# Fitting a nanobody to a Pseudomonas DUF5625 protein

The surface this nanobody covers combines a short helix, neighbouring strands and loops, with exposed tryptophans among charged side chains. It belongs to a DUF5625 family protein from the Pseudomonas syringae group. All structures and binding changes here come from computation, not experiment.

Target sequence: MINLTIEDDDSYAVQLDYPYVEGDSSGRKKIWVAAGGDVQKASGHWEATGAPFDIETIVLDAQSGVEIHHSSVAHPKLTSWGSGALRAEVSRLRLKEGNYKVLVRRIGSAGDLVGVKVNVSVVKAYHGK

Starting nanobody: QVQLQESGGGLVQAGGSLRLSCAASGGTISEYTMAWFRQAPGKAREFAAGITGILEITDYEDSVKGRFTISRDNAKNTMYLQMNSLKPEDTAVYYCAATRRVALYGLPRQELYSYWGKGTQVTVSS

A model of the two together, with the target as the first chain:
Amino acid sequence: MINLTIEDDDSYAVQLDYPYVEGDSSGRKKIWVAAGGDVQKASGHWEATGAPFDIETIVLDAQSGVEIHHSSVAHPKLTSWGSGALRAEVSRLRLKEGNYKVLVRRIGSAGDLVGVKVNVSVVKAYHGK
Amino acid sequence: QVQLQESGGGLVQAGGSLRLSCAASGGTISEYTMAWFRQAPGKAREFAAGITGILEITDYEDSVKGRFTISRDNAKNTMYLQMNSLKPEDTAVYYCAATRRVALYGLPRQELYSYWGKGTQVTVSS
């Protein structure tokens, strides 16, 4: 569970962060594959299977305890990388200024991600896309 | 913030060859998915060739397969496009572009690229 303080009314993305050691190209490739990142098959077509698990996201108002958001995503797919992490957006929601609690639950096996300390972060959603 | 600068364009006879360069500064090219786009006169800018950032998988537009080769030289922080057997239809402004965004499948479409060069003109005469 993550305590979240929102200072601006906006759209926010909840994402998984799969940390890698910067400069470790081999390690980063292994995490990409373990998270089901996009590959090109021998047939020439591309495939992204996503993570071997599903993700459930629950957001509560911190003062009232009222659930304001509940979503799930099957086999979340990578959406970006940089600054020492691969990232998968798992939920997007509008939030007003205030305090919240965010619960993110893995449903299923870690698969080849066992040993990767997956973090959760919440960032402003990218409006230009 | 990576900055990109193309060079190597020019006028060449049909059947000839050119090598385009995309030099990067303010960032390391191996940290990005990179691509070449081209825009012929009066036409939309279109994908020509690309190389993915993590797995370094290359892909090409069908009309250039077997004639164009994309590569990177990490020591020089430069991406190249080797263009052989050039045709008048290859006449265009060629742009290099970079991103850390992941497409739904394959190399990203042009709207996902965050960083762009100013372009270099390639003109192929008959």

Numbering is sequential along each chain, not an antibody scheme. Each mutant is compared with the template, the best design so far.

## I54L

The binder's Ile54, in CDR2, nestles among target Arg28, Lys29, Trp32 and Trp81. Carrying I54L, the binder is predicted to be severely impaired. No reliable pose emerges. Leucine is just as large and greasy, so the position of the branch probably matters.

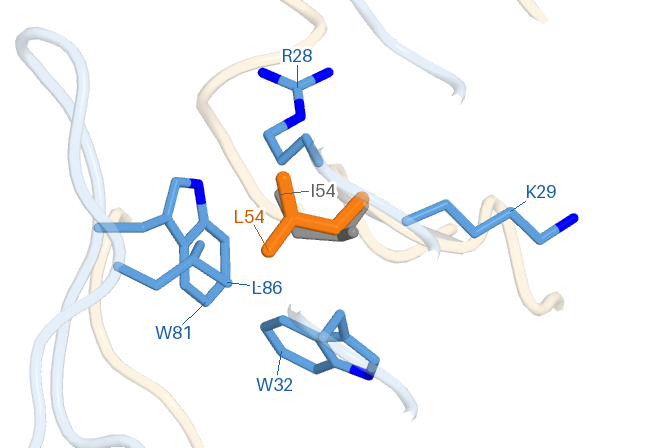
I54L beside target Arg28, Lys29, Trp32 and Trp81, with the old side chain gray, the new one orange and target residues blue. Here and below, any dashes link polar atoms that lie close in one sampled model; the text counts only contacts that most of the models share.

## R100S

Arg100 in CDR3 lies against target Trp81 and Gly82 and makes a backbone hydrogen bond with Trp81. With R100S, the modelled complex seems far more loosely bound. Its arrangement becomes uncertain. Serine could keep the backbone bond, so the loss of arginine's long packing surface is the likelier cause.

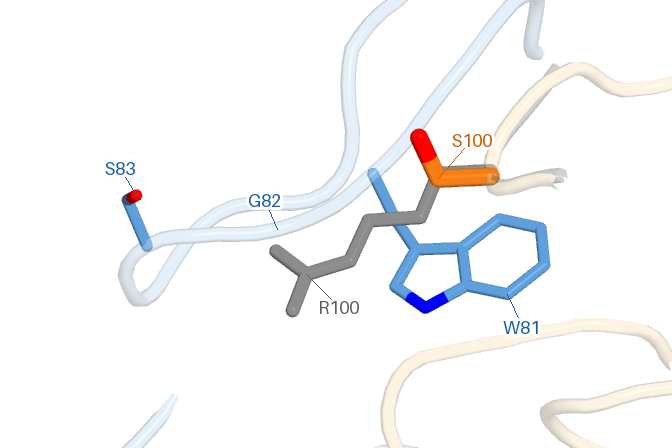
R100S with target Trp81, Gly82 and Ser83.

## I57T

Ile57 in CDR2 touches target Val39, Gln40 and Trp46. If I57T is made, the binder is expected to bind better. Threonine gives up Val39 but keeps the others, and a smaller, polar side chain may suit the glutamine neighbour. This becomes the template.

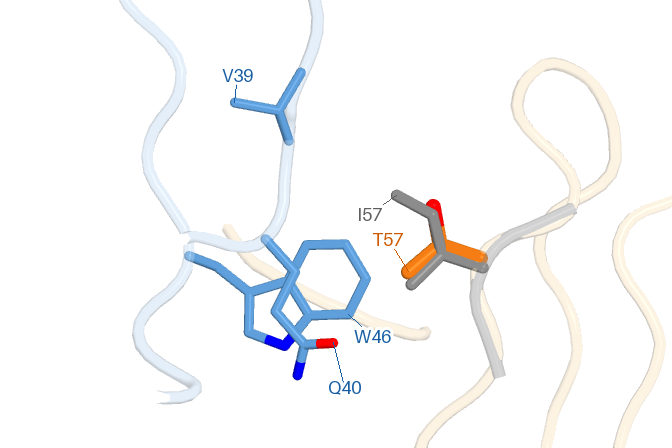
I57T with target Val39, Gln40 and Trp46.

## L55Y

Leu55 in CDR2 rests on target Lys29, Trp32 and Val39. If L55Y were made, predicted binding would be badly compromised. The mutant has no convincing placement, perhaps because a rigid ring cannot fit between helix and strand.

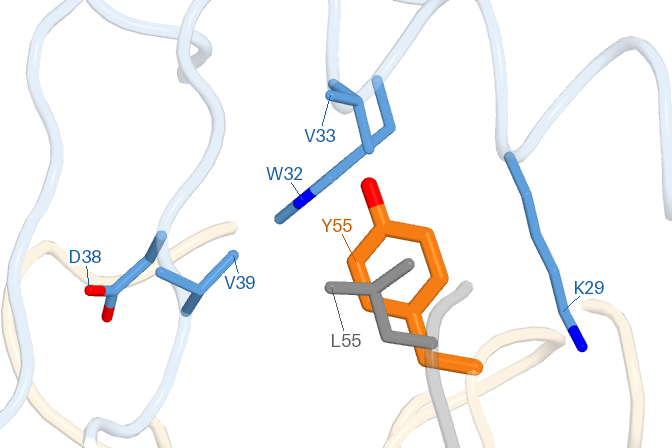
L55Y overlaid on the template's pose, with target Lys29, Trp32 and Val39.

## G53R and T57I

In CDR2, Gly53 grazes target Arg28 and Trp81, while Thr57 contacts Gln40 and Trp46. A quick look at G53R with T57I: the pair seems to hurt predicted binding badly. No dependable pose remains. This is simply the starting design plus G53R, which implicates the arginine, possibly through repulsion from target Arg28.

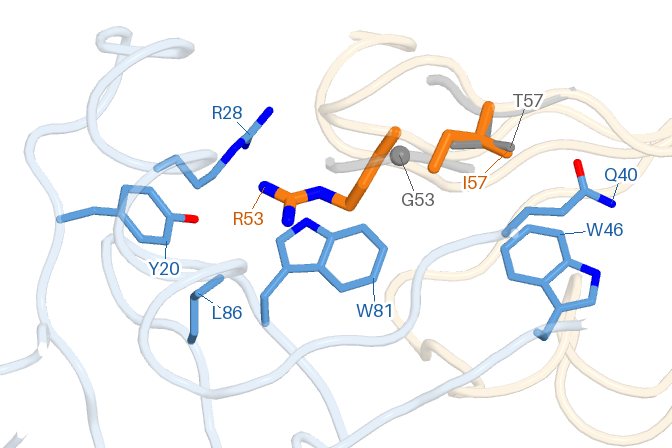
G53R and T57I overlaid on the template's pose, with target Arg28, Gln40, Trp46 and Trp81.

## T33L

Thr33 in CDR1 only brushes target Trp81. Carrying T33L, the binder is greatly impaired in computed binding. The pose is unresolved, and so light a contact explains little, though leucine might crowd the binder's own loops.

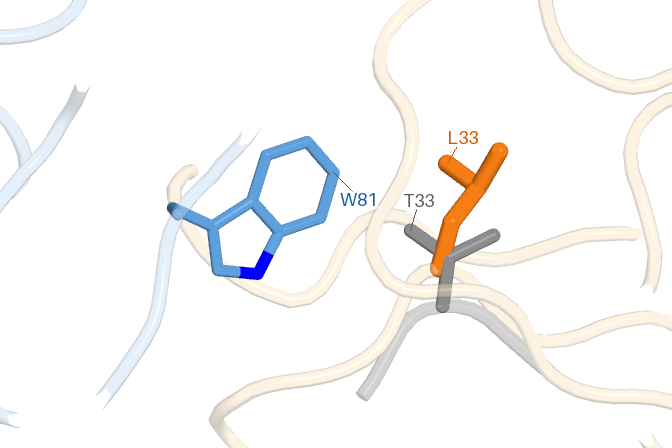
T33L with target Trp81.

## V102A

Val102 in CDR3 contacts target Trp32 and the stretch from Leu78 to Trp81, with a backbone hydrogen bond to Thr79. With V102A, the modelled complex seems more tightly bound. Alanine retains only the bond and packing with Thr79, while binder Thr33 settles onto Trp81. Less bulk may let the loops seat more comfortably. The change joins the template.

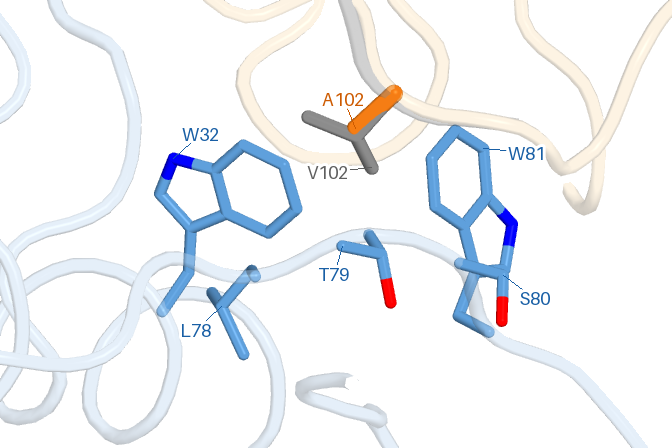
V102A with target Trp32, Leu78, Thr79, Ser80 and Trp81.

## I54H

Binder Ile54 sits between the target's helix and Trp81. If I54H is made, the binder is predicted to bind far worse. It finds no trustworthy pose. A flat, polar ring is probably a poor match for a space lined by tryptophans and the hydrocarbon stems of Arg28 and Lys29.

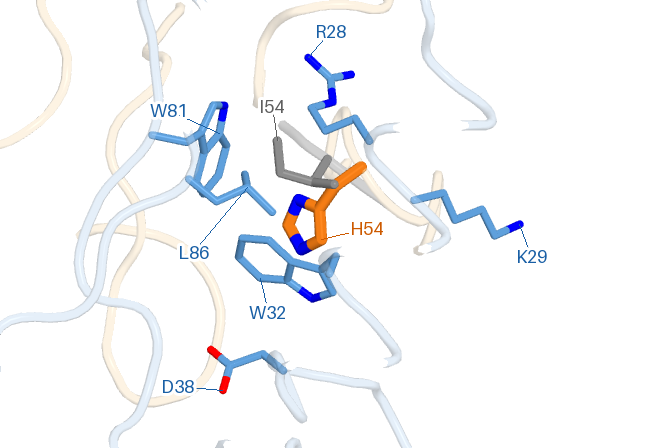
I54H with target Arg28, Lys29, Trp32 and Trp81.

## I54F

This change puts a nonpolar ring where Ile54 meets those same target residues. If I54F were made, computed binding would be heavily compromised. Again the placement is uncertain. Together with leucine and histidine, this suggests that the site selects for isoleucine's shape beyond mere hydrophobicity.

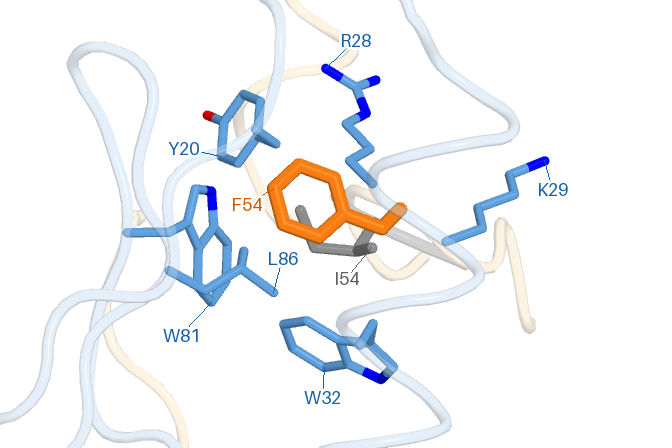
I54F with target Arg28, Lys29, Trp32 and Trp81.

## T52L and L104G

Thr52 in CDR2 contacts target Trp46, and Leu104 in CDR3 leans on Lys77. At a glance, T52L with L104G seems to help predicted binding.

Leu52 spans target Trp32, Asp38 and Trp46, while the backbones of Gly104 and Tyr105 now hydrogen-bond to Asp38. Binder Asp59 trades packing on Trp46 for a hydrogen bond to Gln40, and Ala102 reaches Leu78. Binder Thr33 and Tyr105 lose their packing on Trp81 and Trp46, respectively.

Leucine may fill a hydrophobic gap while glycine lets the loop turn toward the aspartate, but their contributions cannot be separated. Both enter the template.

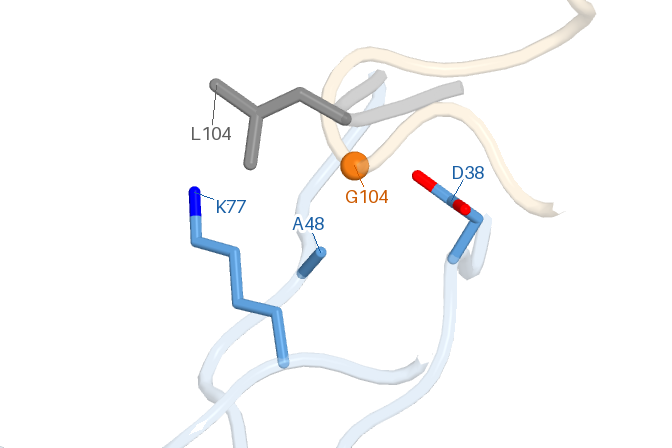
L104G with target Asp38, Ala48 and Lys77.

## E31D

Glu31 in CDR1 forms a salt bridge with target Arg28 and a backbone hydrogen bond to Trp81, close to the like-charged Glu22. Carrying E31D, the binder is strongly impaired in predicted binding. Aspartate keeps all these interactions, yet binder Glu56 loses its salt bridge to target Lys29. The shorter side chain may shift the binder, though the contacts hardly explain so large a drop.

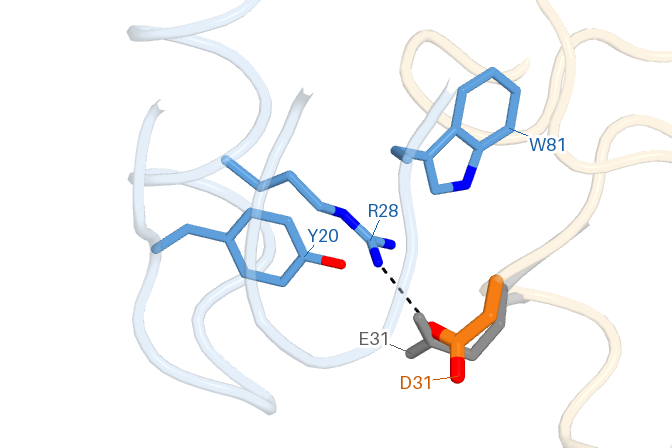
E31D with target Tyr20, Arg28 and Trp81.

## E31D and G53M

Here the change at Glu31, partner of target Arg28, accompanies one at Gly53, which skims Trp81. With E31D and G53M, the modelled complex seems more loosely bound.

Asp31 keeps the salt bridge but leaves Glu22 and loses the Trp81 bond, and Met53 makes no lasting target contact. Binder Ile54 and Glu56 both lose Lys29, again suggesting a shift along the helix. The drop is milder than with E31D alone, so bulk at position 53 is not necessarily harmful.

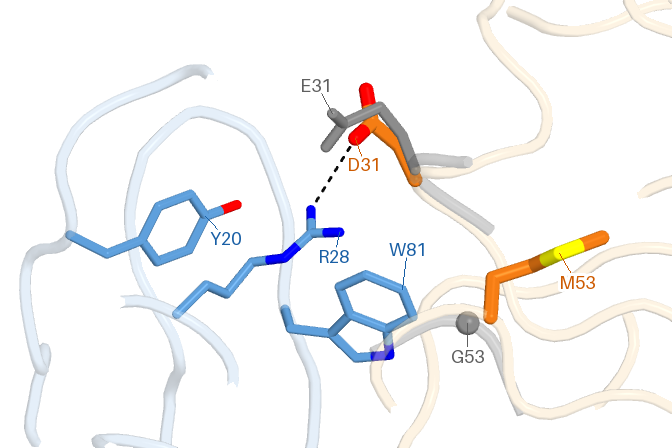
E31D and G53M with target Tyr20, Arg28 and Trp81.

## R101Y and G106N

In CDR3, Arg101 lightly touches target Thr79 through Trp81, Gly128 and Lys129, while Gly106 hydrogen-bonds to Asp38 through its backbone. If R101Y and G106N are made, the binder is expected to bind much worse. No pose is well supported. Losing glycine could strain the turn at Asp38, but the tyrosine may be responsible too.

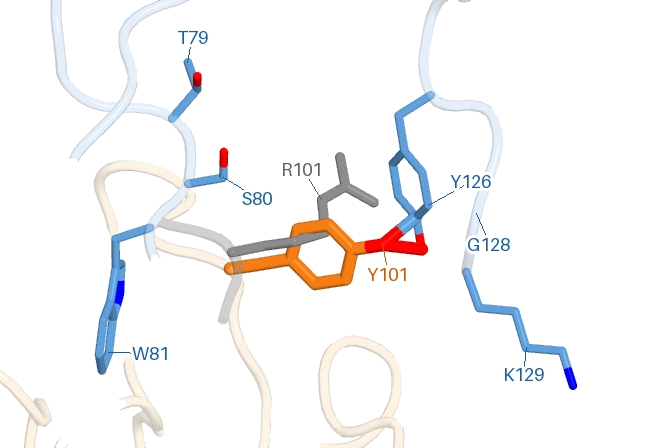
R101Y with target Thr79, Ser80, Trp81, Gly128 and Lys129.

## T58Y and A103L

Thr58 in CDR2 grazes target Gln40, and Ala103 in CDR3 grazes Asp38. If T58Y and A103L were made, predicted binding would be severely compromised. The binder has no clear placement. Either larger side chain could crowd the interface or distort its loop.

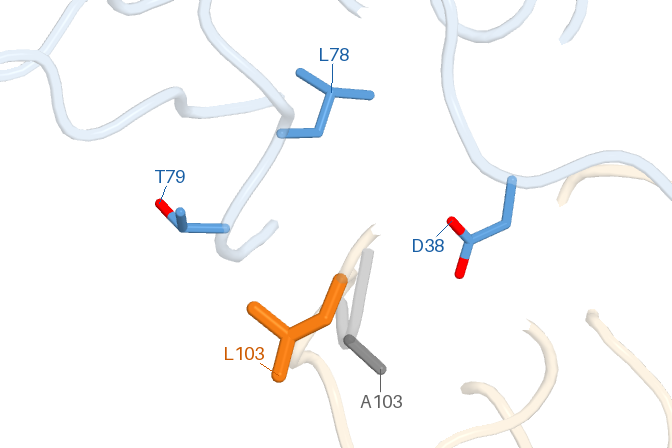
A103L with target Asp38, Leu78 and Thr79.

## A102S

Binder Ala102 rests on target Leu78 and Thr79, with a backbone bond to the latter. The short version for A102S: it seems to hurt computed binding greatly.

Serine keeps the Thr79 interactions and gains a hydrogen bond to Asp38, but loses Leu78, while binder Leu107 comes off Trp46. The hydroxyl may pull CDR3 out of position, costing more than its new bond repays.

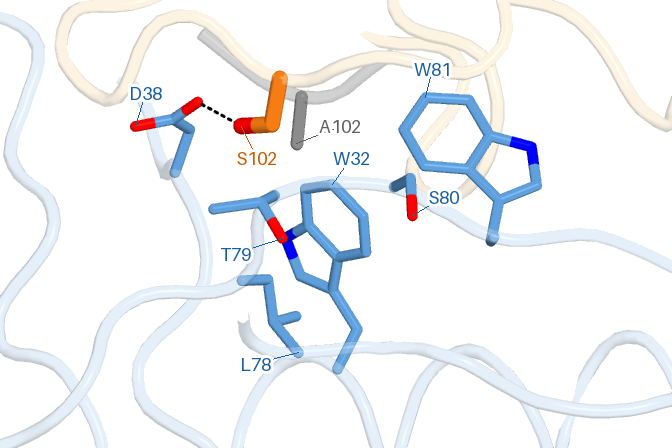
A102S with target Asp38, Leu78 and Thr79.

## R101L and A103T

Binder Arg101 skims target Thr79 through Trp81 and the chain's end, and Ala103 lies just beside Asp38. Carrying R101L and A103T, the binder is predicted to be greatly impaired. Both new residues still make only glancing contact, and binder Glu31 gains a hydrogen bond to target Tyr20. These contacts do not explain the loss or single out either change. The template stands.

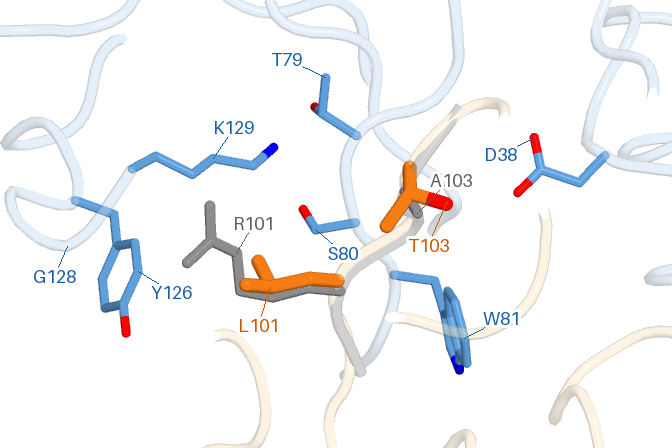
R101L and A103T with target Asp38, Thr79, Trp81, Tyr126 and Lys129.

## The resulting design

The best design overall carries T52L, I57T, V102A and L104G. It is predicted to bind far better than the start, with a confidently modelled interface.

Final sequence: QVQLQESGGGLVQAGGSLRLSCAASGGTISEYTMAWFRQAPGKAREFAAGILGILETTDYEDSVKGRFTISRDNAKNTMYLQMNSLKPEDTAVYYCAATRRAAGYGLPRQELYSYWGKGTQVTVSS

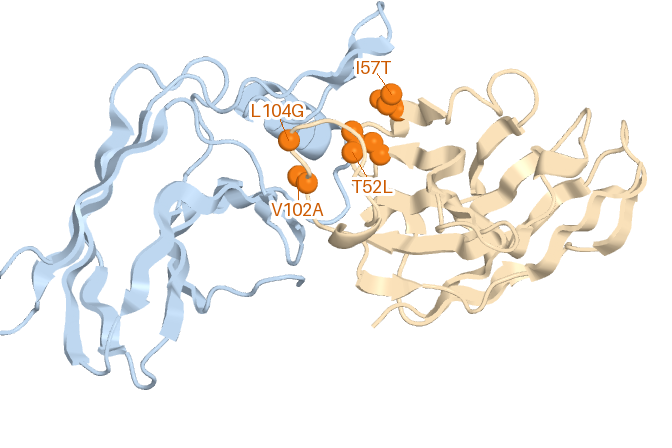
The whole final complex, with the target pale blue, the binder pale orange and side chains that differ from the start as orange spheres.

## What this target wants

The predictions favor closely fitted aliphatic side chains around the target's tryptophans: binder Ile54 between Trp32 and Trp81, Leu55 against Trp32 and Val39, and Leu107 on Trp46. Leu52 bridges Trp32 and Trp46, though it was only tested together with Gly104. Beside target Gln40, polar threonine is preferred to isoleucine at position 57.

Binder Glu31 and Glu56 complement the helix's Arg28 and Lys29, with glutamate favored over aspartate at 31. CDR3 relies heavily on backbone hydrogen bonds, from Arg100 to Trp81, Ala102 to Thr79, and residues 104 through 106 to Asp38. The models favor a long side chain at 100, a small nonpolar one at 102, and keeping the glycines in that turn.

They disfavor rings at 54 or 55, leucine at 33 or 54, arginine at 53 and serine at 100 or 102. Lightly touching positions such as 58, 101 and 103 also call for caution, although the evidence there comes only from paired changes.